The target is a zinc/iron-chelating domain-containing protein from Halodesulfovibrio. Its binding site combines an exposed beta strand with neighbouring helices and loops, and the binder is a 71-residue miniprotein.

Target sequence: MCSFSSNKVDPSVCERCAEKNKTCCHADPQNVEFCFPLADSEWEKIKVAAPDVDGANVLPNTPEFIKTLKRLFPHDINKIDTQFPANETHRVLQSNEKGYCVYLTEQGCQLPREARPWFCLVYPFWVRGKELTMFTAQGCLVCRETDTVEESLELLGMDESRVREIFSSLRSAWGFDKGE

Starting binder sequence: SSMRRAVRRALRNIRRILRENGAVLLDWEILVTPRGVVQPVWITIRLQGREEKIYPEFSIENVEREVRRLA

Predicted complex (target, then binder):
């Protein structure tokens, strides 16, 4: 799933990714531990927007999952233990048997942008600690069409301020901003 | 700074470490900053006929430790 566009429509690169079956919404079965967790509030929005698609799966809070989250949120590590106890589970977006998100179509994500999880709206950008970063992966079309993080922001109709705003909303969905 | 150049250098280093330990890089995901700092999130490898997943704790320096643990 591609990042937010300033015009409230998906950037054209997202349609090209969907047409080539090389989208950010593809989860390799071997990489299940990196399927980002859905907050309850996010899942509720999805259920309202697409009630006929059973699009969540439940996965255990494995040690590797918890460790990966702590590395992605180095300033929220205590909150992660509270929100993701080792003997419990979390929701993720459901993938089909080929690893594609069940909400992905030939034209991109079928969810309206206002119903998409915050992770889907911020990807491929991230904020680690206080530093803007970007995920890069084999086969990513954005990474092939741009050479810098700044060019990627422009291609996707984003700027740093918007990335940080979405990331703040993502943290809030998990209660990581409580007591701030 | 060049994101592609930073990632290419990082992958070259990762491939060298893996080759020295009898492994082959299959897939990867990496964080990169505007200044070209690279932080590998995960890699998958083939080692001794098996596919294995390594979480290098966001540091290239940890790749060798992790591949030796799996050998």
């Amino acid at each position: 799933m591609c990042s937010f566009s300033s015009n409230k429509v998906d950037p054209s690169v997202c349609e090209r990714c969907a047409e080539k079956n090389k989208t950010c919404c593809h989860a390799d079965p071997q990489n299940v531990e990196f399927c980002f967790p859905l907050a309850d509030s996010e899942w509720e929005k999805i259920k309202v927007a697409a009630p006929d698609v059973d699009g969540a799966n439940v996965l255990p809070n494995t040690p590797e999952f918890i460790k990966t989250l702590k590395r992605l949120f180095p300033h929220d590590i205590n909150k992660i233990d509270t929100q993701f106890p080792a003997n419990e589970t979390h929701r993720v977006l459901q993938s089909n048997e080929k690893g594609y998100c069940v909400y992905l179509t030939e034209q991109g994500c079928q969810l309206p942008r206002e119903a998409r999880p915050w992770f889907c709206l911020v990807y491929p950008f991230w904020v680690r600690g206080k530093e803007l970063t970007m995920f890069t992966a084999q086969g990513c079309l954005v990474c092939r069409e741009t050479d810098t993080v700044e060019e990627s922001l422009e291609l996707l109709g984003m700027d740093e301020s918007r990335v940080r705003e979405i990331f703040s909303s993502l943290r809030s969905a998990w209660g990581f901003d409580k007591g701030e | 700074s060049s994101m592609r150049r930073a990632v290419r250098r990082a992958l070259r280093n990762i491939r060298r470490i893996l080759r020295e330990n009898g492994a082959v890089l299959l897939d990867w995901e990496i964080l990169v900053t505007p200044r070209g700092v690279v932080q590998p999130v995960w890699i998958t490898i083939r080692l001794q006929g098996r596919e294995e997943k390594i979480y290098p704790e966001f540091s290239i320096e940890n790749v060798e430790r992790e591949v030796r643990r799996l050998a």

At the start, the binder's first strand pairs with the backbone of target Met134 and Thr136. Its helix meets the loop around target Asp147, while its second and third strands reach toward target Gln30, Glu33, Phe34 and Arg71. All structures and binding outcomes here are computed predictions, not measurements.

The first mutant changes lysine 53 to phenylalanine in the binder's third strand and is predicted to keep its affinity. Lys53 forms a salt bridge with target Glu33 and hydrogen bonds to Gln30 and Asn31, whereas the ring only rests against Asn31. New contacts elsewhere, including a backbone hydrogen bond between binder Trp28 and target Gln138, may compensate. The starting design remains the running best.

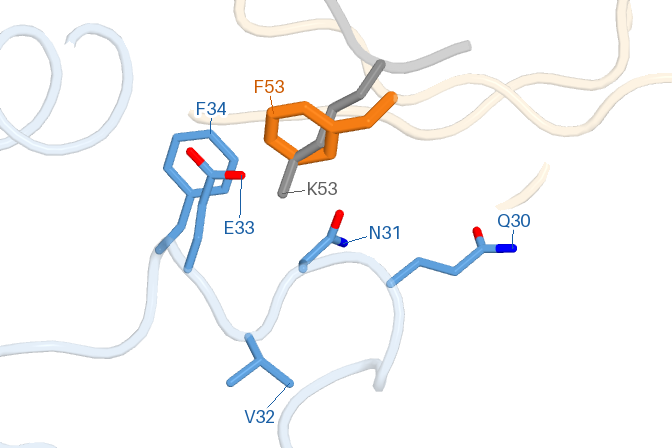
Lysine 53 (gray) to phenylalanine (orange), with target residues Gln30 through Phe34 in blue. The close-ups each come from a single predicted structure, whose polar contacts are dashed; the text goes by what most predictions agree on, which may be fewer bonds.

Changing threonine 44 to tyrosine, in the second strand, gives a stronger predicted binder. Threonine only grazes target Gln30 and Asn31, while tyrosine lies against Gln30 and hydrogen bonds to it. The longer side chain appears to close a gap, and the edit is carried forward.

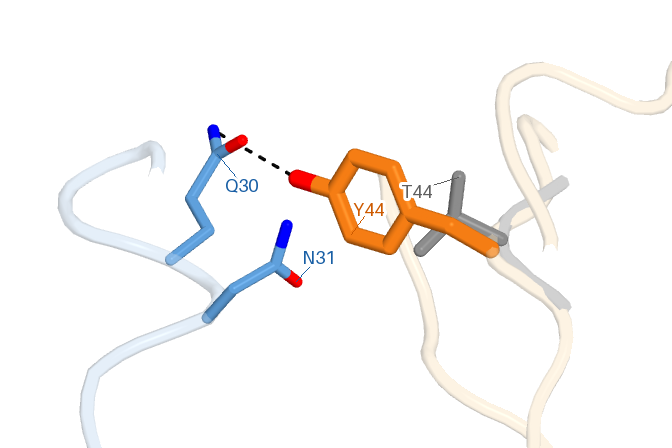
Threonine 44 to tyrosine, beside target Gln30 and Asn31.

With methionine 3 changed to phenylalanine in the helix, the binder is expected to hold the target about as tightly. The ring keeps methionine's contacts, including target Met134, Thr136 and Asp147, and adds Thr146, while two hydrogen bonds to target Gln30 disappear elsewhere. Either hydrophobic side chain seems to fit, and Met3 stays.

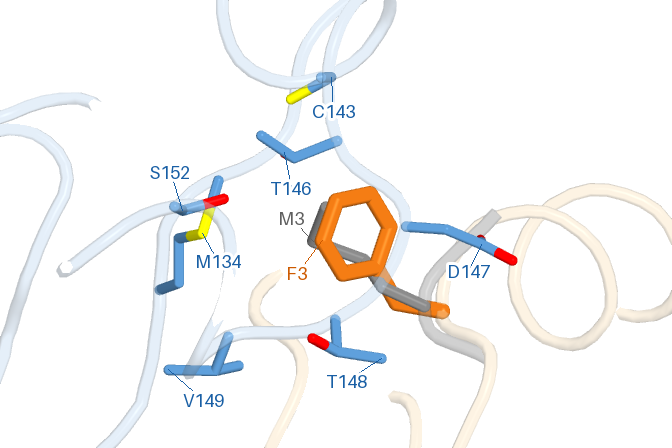
Methionine 3 to phenylalanine, among target Met134, Cys143, Thr146, Asp147 and Thr148.

The glutamate 29 to valine mutant gains predicted affinity. Both side chains sit on the first strand against target Phe135, but valine is nonpolar and favors beta structure, so it plausibly suits this spot better than a charged group. Binder Leu31 and Val32 also pick up contacts with target Thr133. Val29 joins Tyr44 in the running best.

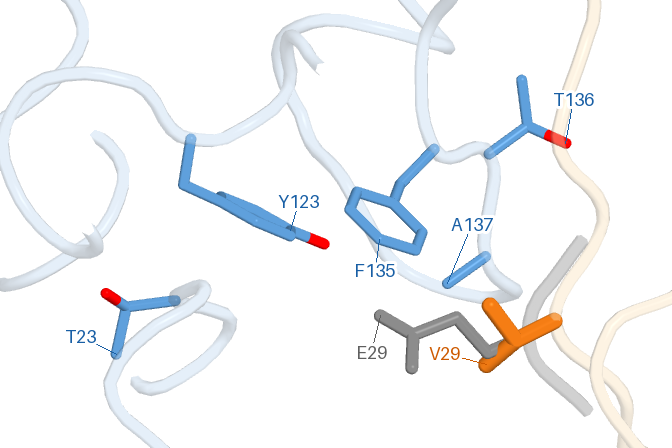
Glutamate 29 to valine, near target Tyr123, Phe135 and Ala137.

Together, aspartate 27 to serine, valine 32 to methionine, tryptophan 42 to glutamine and phenylalanine 58 to glutamine leave a far weaker predicted binder. On the first strand, position 27 loses its hydrogen bond to target Gln138, and position 32 loses Thr133 and Thr136. Gln42 gives up the second strand's packing against target Asn31 and Phe34, while loop residue Gln58 hydrogen bonds to target Arg128 but leaves Arg71. Reduced nonpolar contact may matter, though no one edit can be blamed. All are discarded.

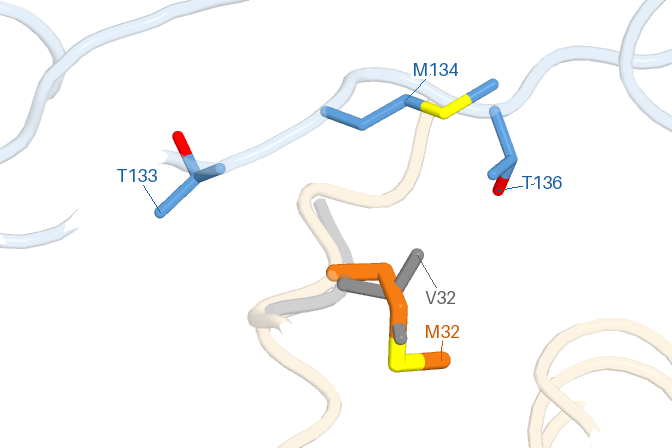
Valine 32 to methionine, with target Thr133, Met134 and Thr136.

Changing lysine 53 to arginine is expected to make binding less tight. Arginine preserves the hydrogen bonds to target Gln30 and Asn31 but loses the salt bridge with Glu33, and binder Val32 loses its bond to target Thr133. Phenylalanine also lacked that salt bridge without a penalty, so the bridge alone is an incomplete explanation. Lys53 stays.

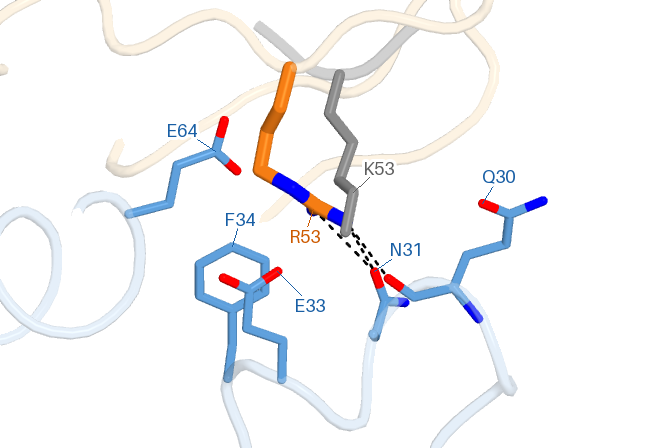
Lysine 53 to arginine, near target Gln30, Asn31 and Glu33.

The mutant combining leucine 31 to phenylalanine, tryptophan 42 to phenylalanine, tyrosine 44 to threonine and tyrosine 55 to valine loses predicted affinity. Phe31 reaches from the first strand to target Leu72, Trp126 and Arg128. However, binder positions 42 and 44 lose stable contact, and Val55, on the third strand, keeps target Arg71 but drops Glu33 and Phe34. These losses apparently outweigh the added packing, and the set is rejected.

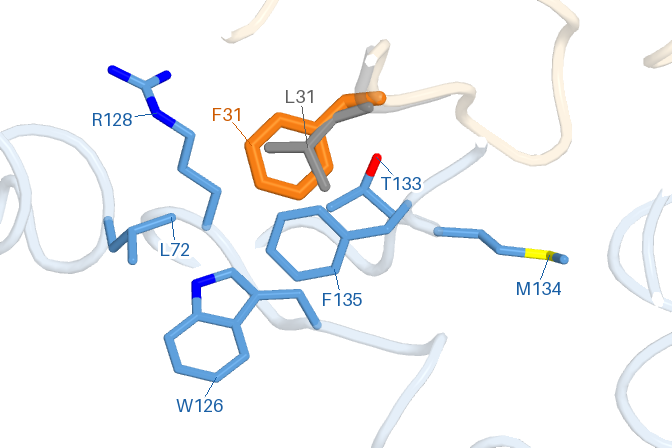
Leucine 31 to phenylalanine, among target Leu72, Trp126, Arg128 and Phe135.

Arginine 4 to lysine, in the helix, leaves about an equally good binder in the prediction. Lysine still donates hydrogen bonds to the backbone of target Arg144 and Thr146, although the salt bridge with Asp147 goes. Those backbone bonds may matter more than the charge pair. The running best keeps Arg4.

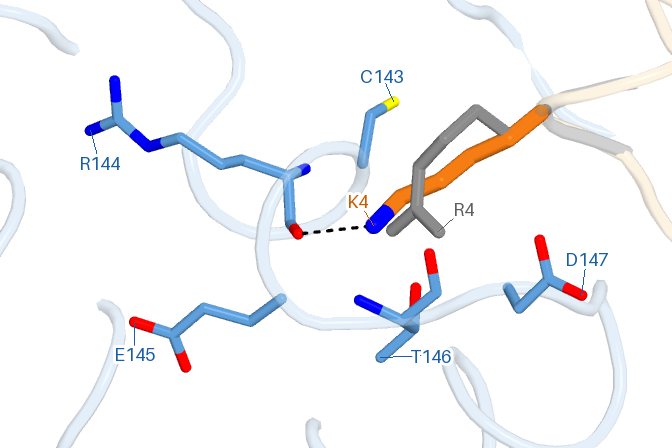
Arginine 4 to lysine, beside target Arg144, Thr146 and Asp147.

Changing valine 32 to phenylalanine is expected to loosen binding greatly. This first-strand residue keeps its backbone pairing with target Met134 and now touches Val149, but loses Thr133 and Thr136. Binder Met3 and Pro34 also lose contacts with target Thr148 and Leu132, respectively. A bulky ring probably disturbs the close fit, as methionine may have done earlier. Val32 stays.

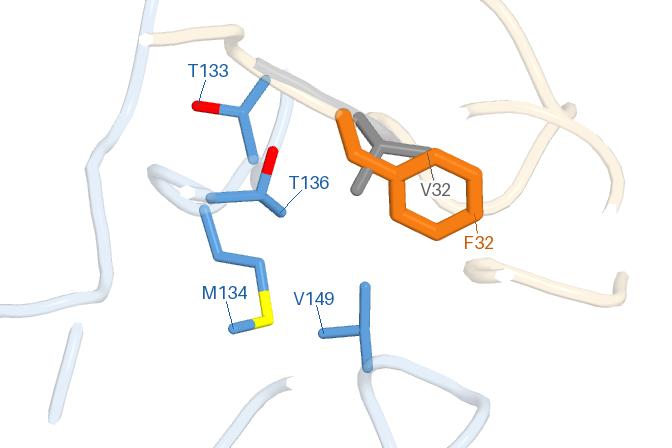
Valine 32 to phenylalanine, with target Thr133, Met134, Thr136 and Val149.

The tryptophan 42 to lysine mutant is predicted to lose affinity. Lysine forms a salt bridge with target Glu33 and still touches Phe34, but no longer covers Asn31, and several contacts elsewhere fall away. A new charge pair seems a poor substitute for the broad ring, so Trp42 is retained.

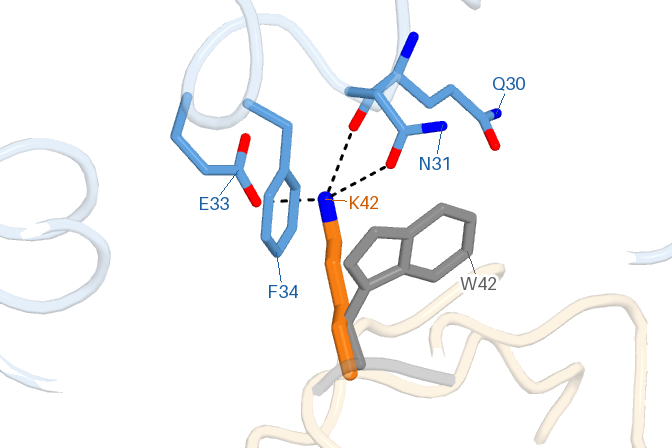
Tryptophan 42 to lysine, near target Asn31, Glu33 and Phe34.

Combining arginine 4 to alanine, valine 7 to leucine, tyrosine 55 to arginine and glutamate 57 to serine gives a much weaker modelled binder. In the helix, Ala4 loses the hydrogen bonds to target Arg144 and Thr146, while Leu7 still meets Thr136. In the third strand, Arg55 gains salt bridges with target Glu33 and Glu64 but leaves Phe34 and Arg71, and Ser57 cannot form the salt bridge to Arg71. The cost may be shared among several edits, and none is kept.

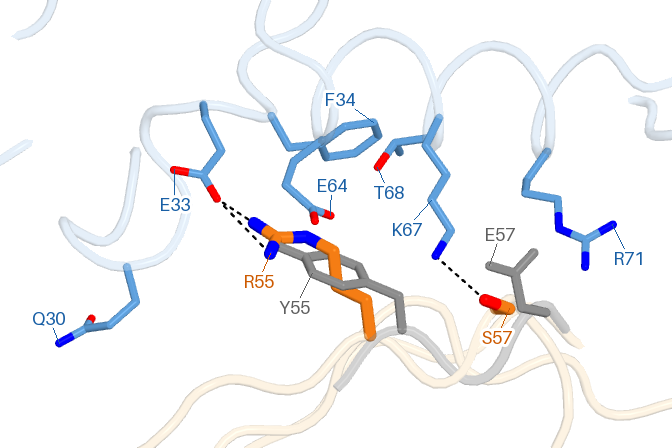
Tyrosine 55 to arginine and glutamate 57 to serine, with target Glu33, Phe34, Glu64 and Arg71.

With tryptophan 28 changed to valine, the binder is expected to hold the target less tightly. The first-strand tryptophan spans target Thr136, Ala137 and Gln138, whereas valine makes no lasting contact. Neighbouring hydrogen bonds also vanish, suggesting that the ring helps seat the strand. Trp28 stays.

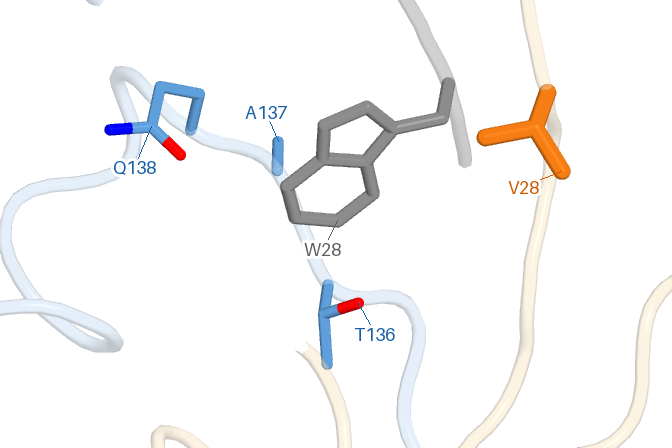
Tryptophan 28 to valine, beside target Thr136, Ala137 and Gln138.

The leucine 26 to phenylalanine mutant, also on the first strand, loses computed affinity. A glancing contact with target Gln138 becomes a backbone hydrogen bond, but binder Val32 and Lys53 lose bonds to target Thr133 and Asn31. The local contacts do not explain the decline, and Leu26 is kept.

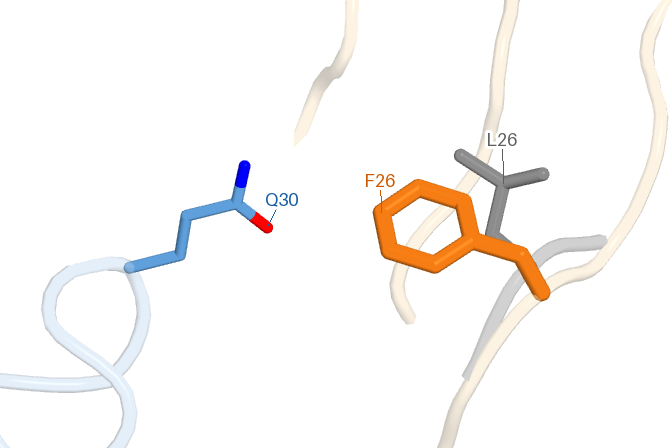
Leucine 26 to phenylalanine, with target Gln30.

Serine 2 to tyrosine, at the start of the helix, leaves a weaker predicted binder. Serine hydrogen bonds to target Asp147, which tyrosine merely brushes, perhaps because its hydroxyl sits too far out. The running best is unchanged.

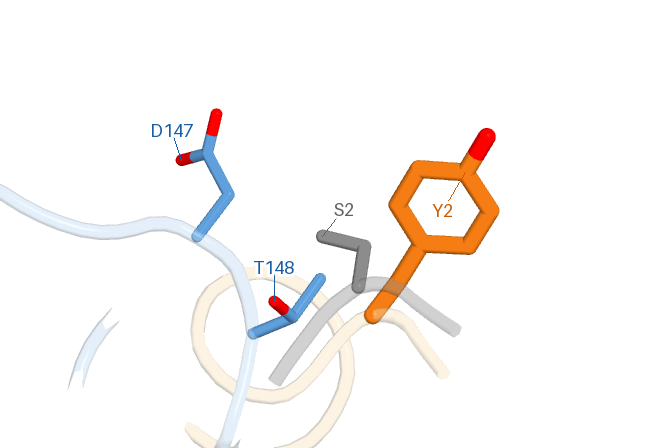
Serine 2 to tyrosine, near target Asp147 and Thr148.

Together, proline 40 to leucine, lysine 53 to arginine, tyrosine 55 to phenylalanine and proline 56 to valine are expected to tighten binding. Neither proline had a stable target contact. Now Leu40, on the second strand, lies against target Arg71 and Arg128, and Val56, on the third, grazes Arg71. Phe55 trades target Glu33 and Phe34 for Thr68 and adds a backbone hydrogen bond to Arg71, while Arg53 forms a salt bridge with Glu33. Replacing prolines may make the strands more regular, but no edit can be credited alone. Arg53 was unfavorable by itself, showing that such an edit can still belong to a favorable combination. All four are kept.

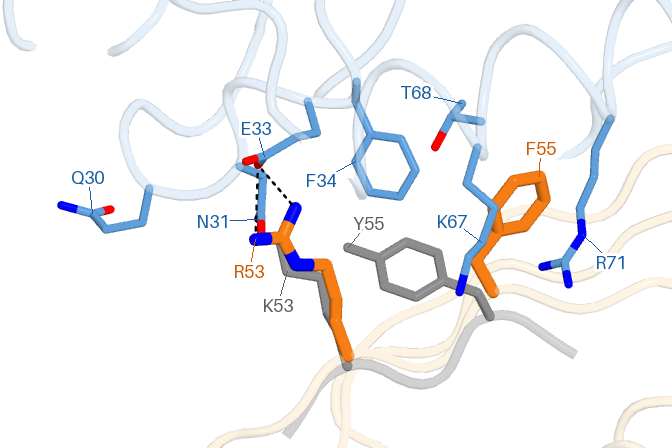
Tyrosine 55 to phenylalanine and lysine 53 to arginine, with target Glu33, Phe34, Thr68 and Arg71.

This last mutant is the overall best and is predicted to bind far better than the starting design. It carries the new residues Val29, Leu40, Tyr44, Arg53, Phe55 and Val56.

Final binder sequence: SSMRRAVRRALRNIRRILRENGAVLLDWVILVTPRGVVQLVWIYIRLQGREERIFVEFSIENVEREVRRLA

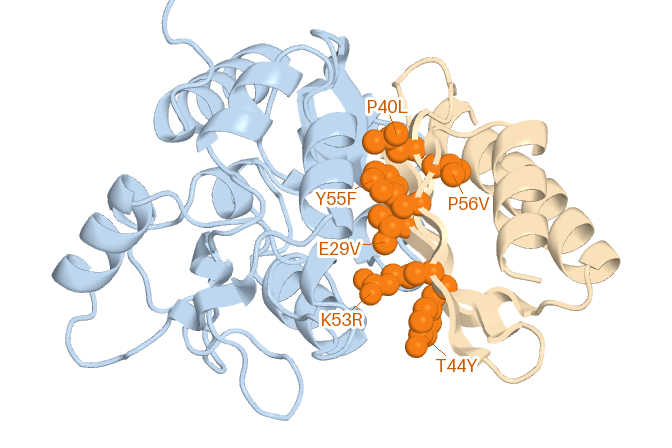
The final complex, with the target pale blue, the binder pale orange and side chains that differ from the start as orange spheres.

The predictions favor a binder strand paired with target Met134 and Thr136 through the backbone of binder Val32 and Ile30. Along it, they prefer a broad ring at 28, a small nonpolar residue at 29 against target Phe135, and a compact valine at 32. In the helix, they favor serine over tyrosine at 2, accept methionine or phenylalanine at 3, and accept arginine or lysine at 4 to hydrogen bond with the target backbone.

On the remaining strands, they favor tryptophan at 42 against target Phe34 and tyrosine at 44, although its contact with target Gln30 does not persist in the final model. Binder Leu40, Arg53, Phe55 and Val56 are favored as a set, facing target Glu33, Thr68, Arg71 and Arg128. The predictions argue against bulky rings at binder positions 2, 26 and 32, against shrinking either interface tryptophan, and against giving up aromatic packing for new salt bridges.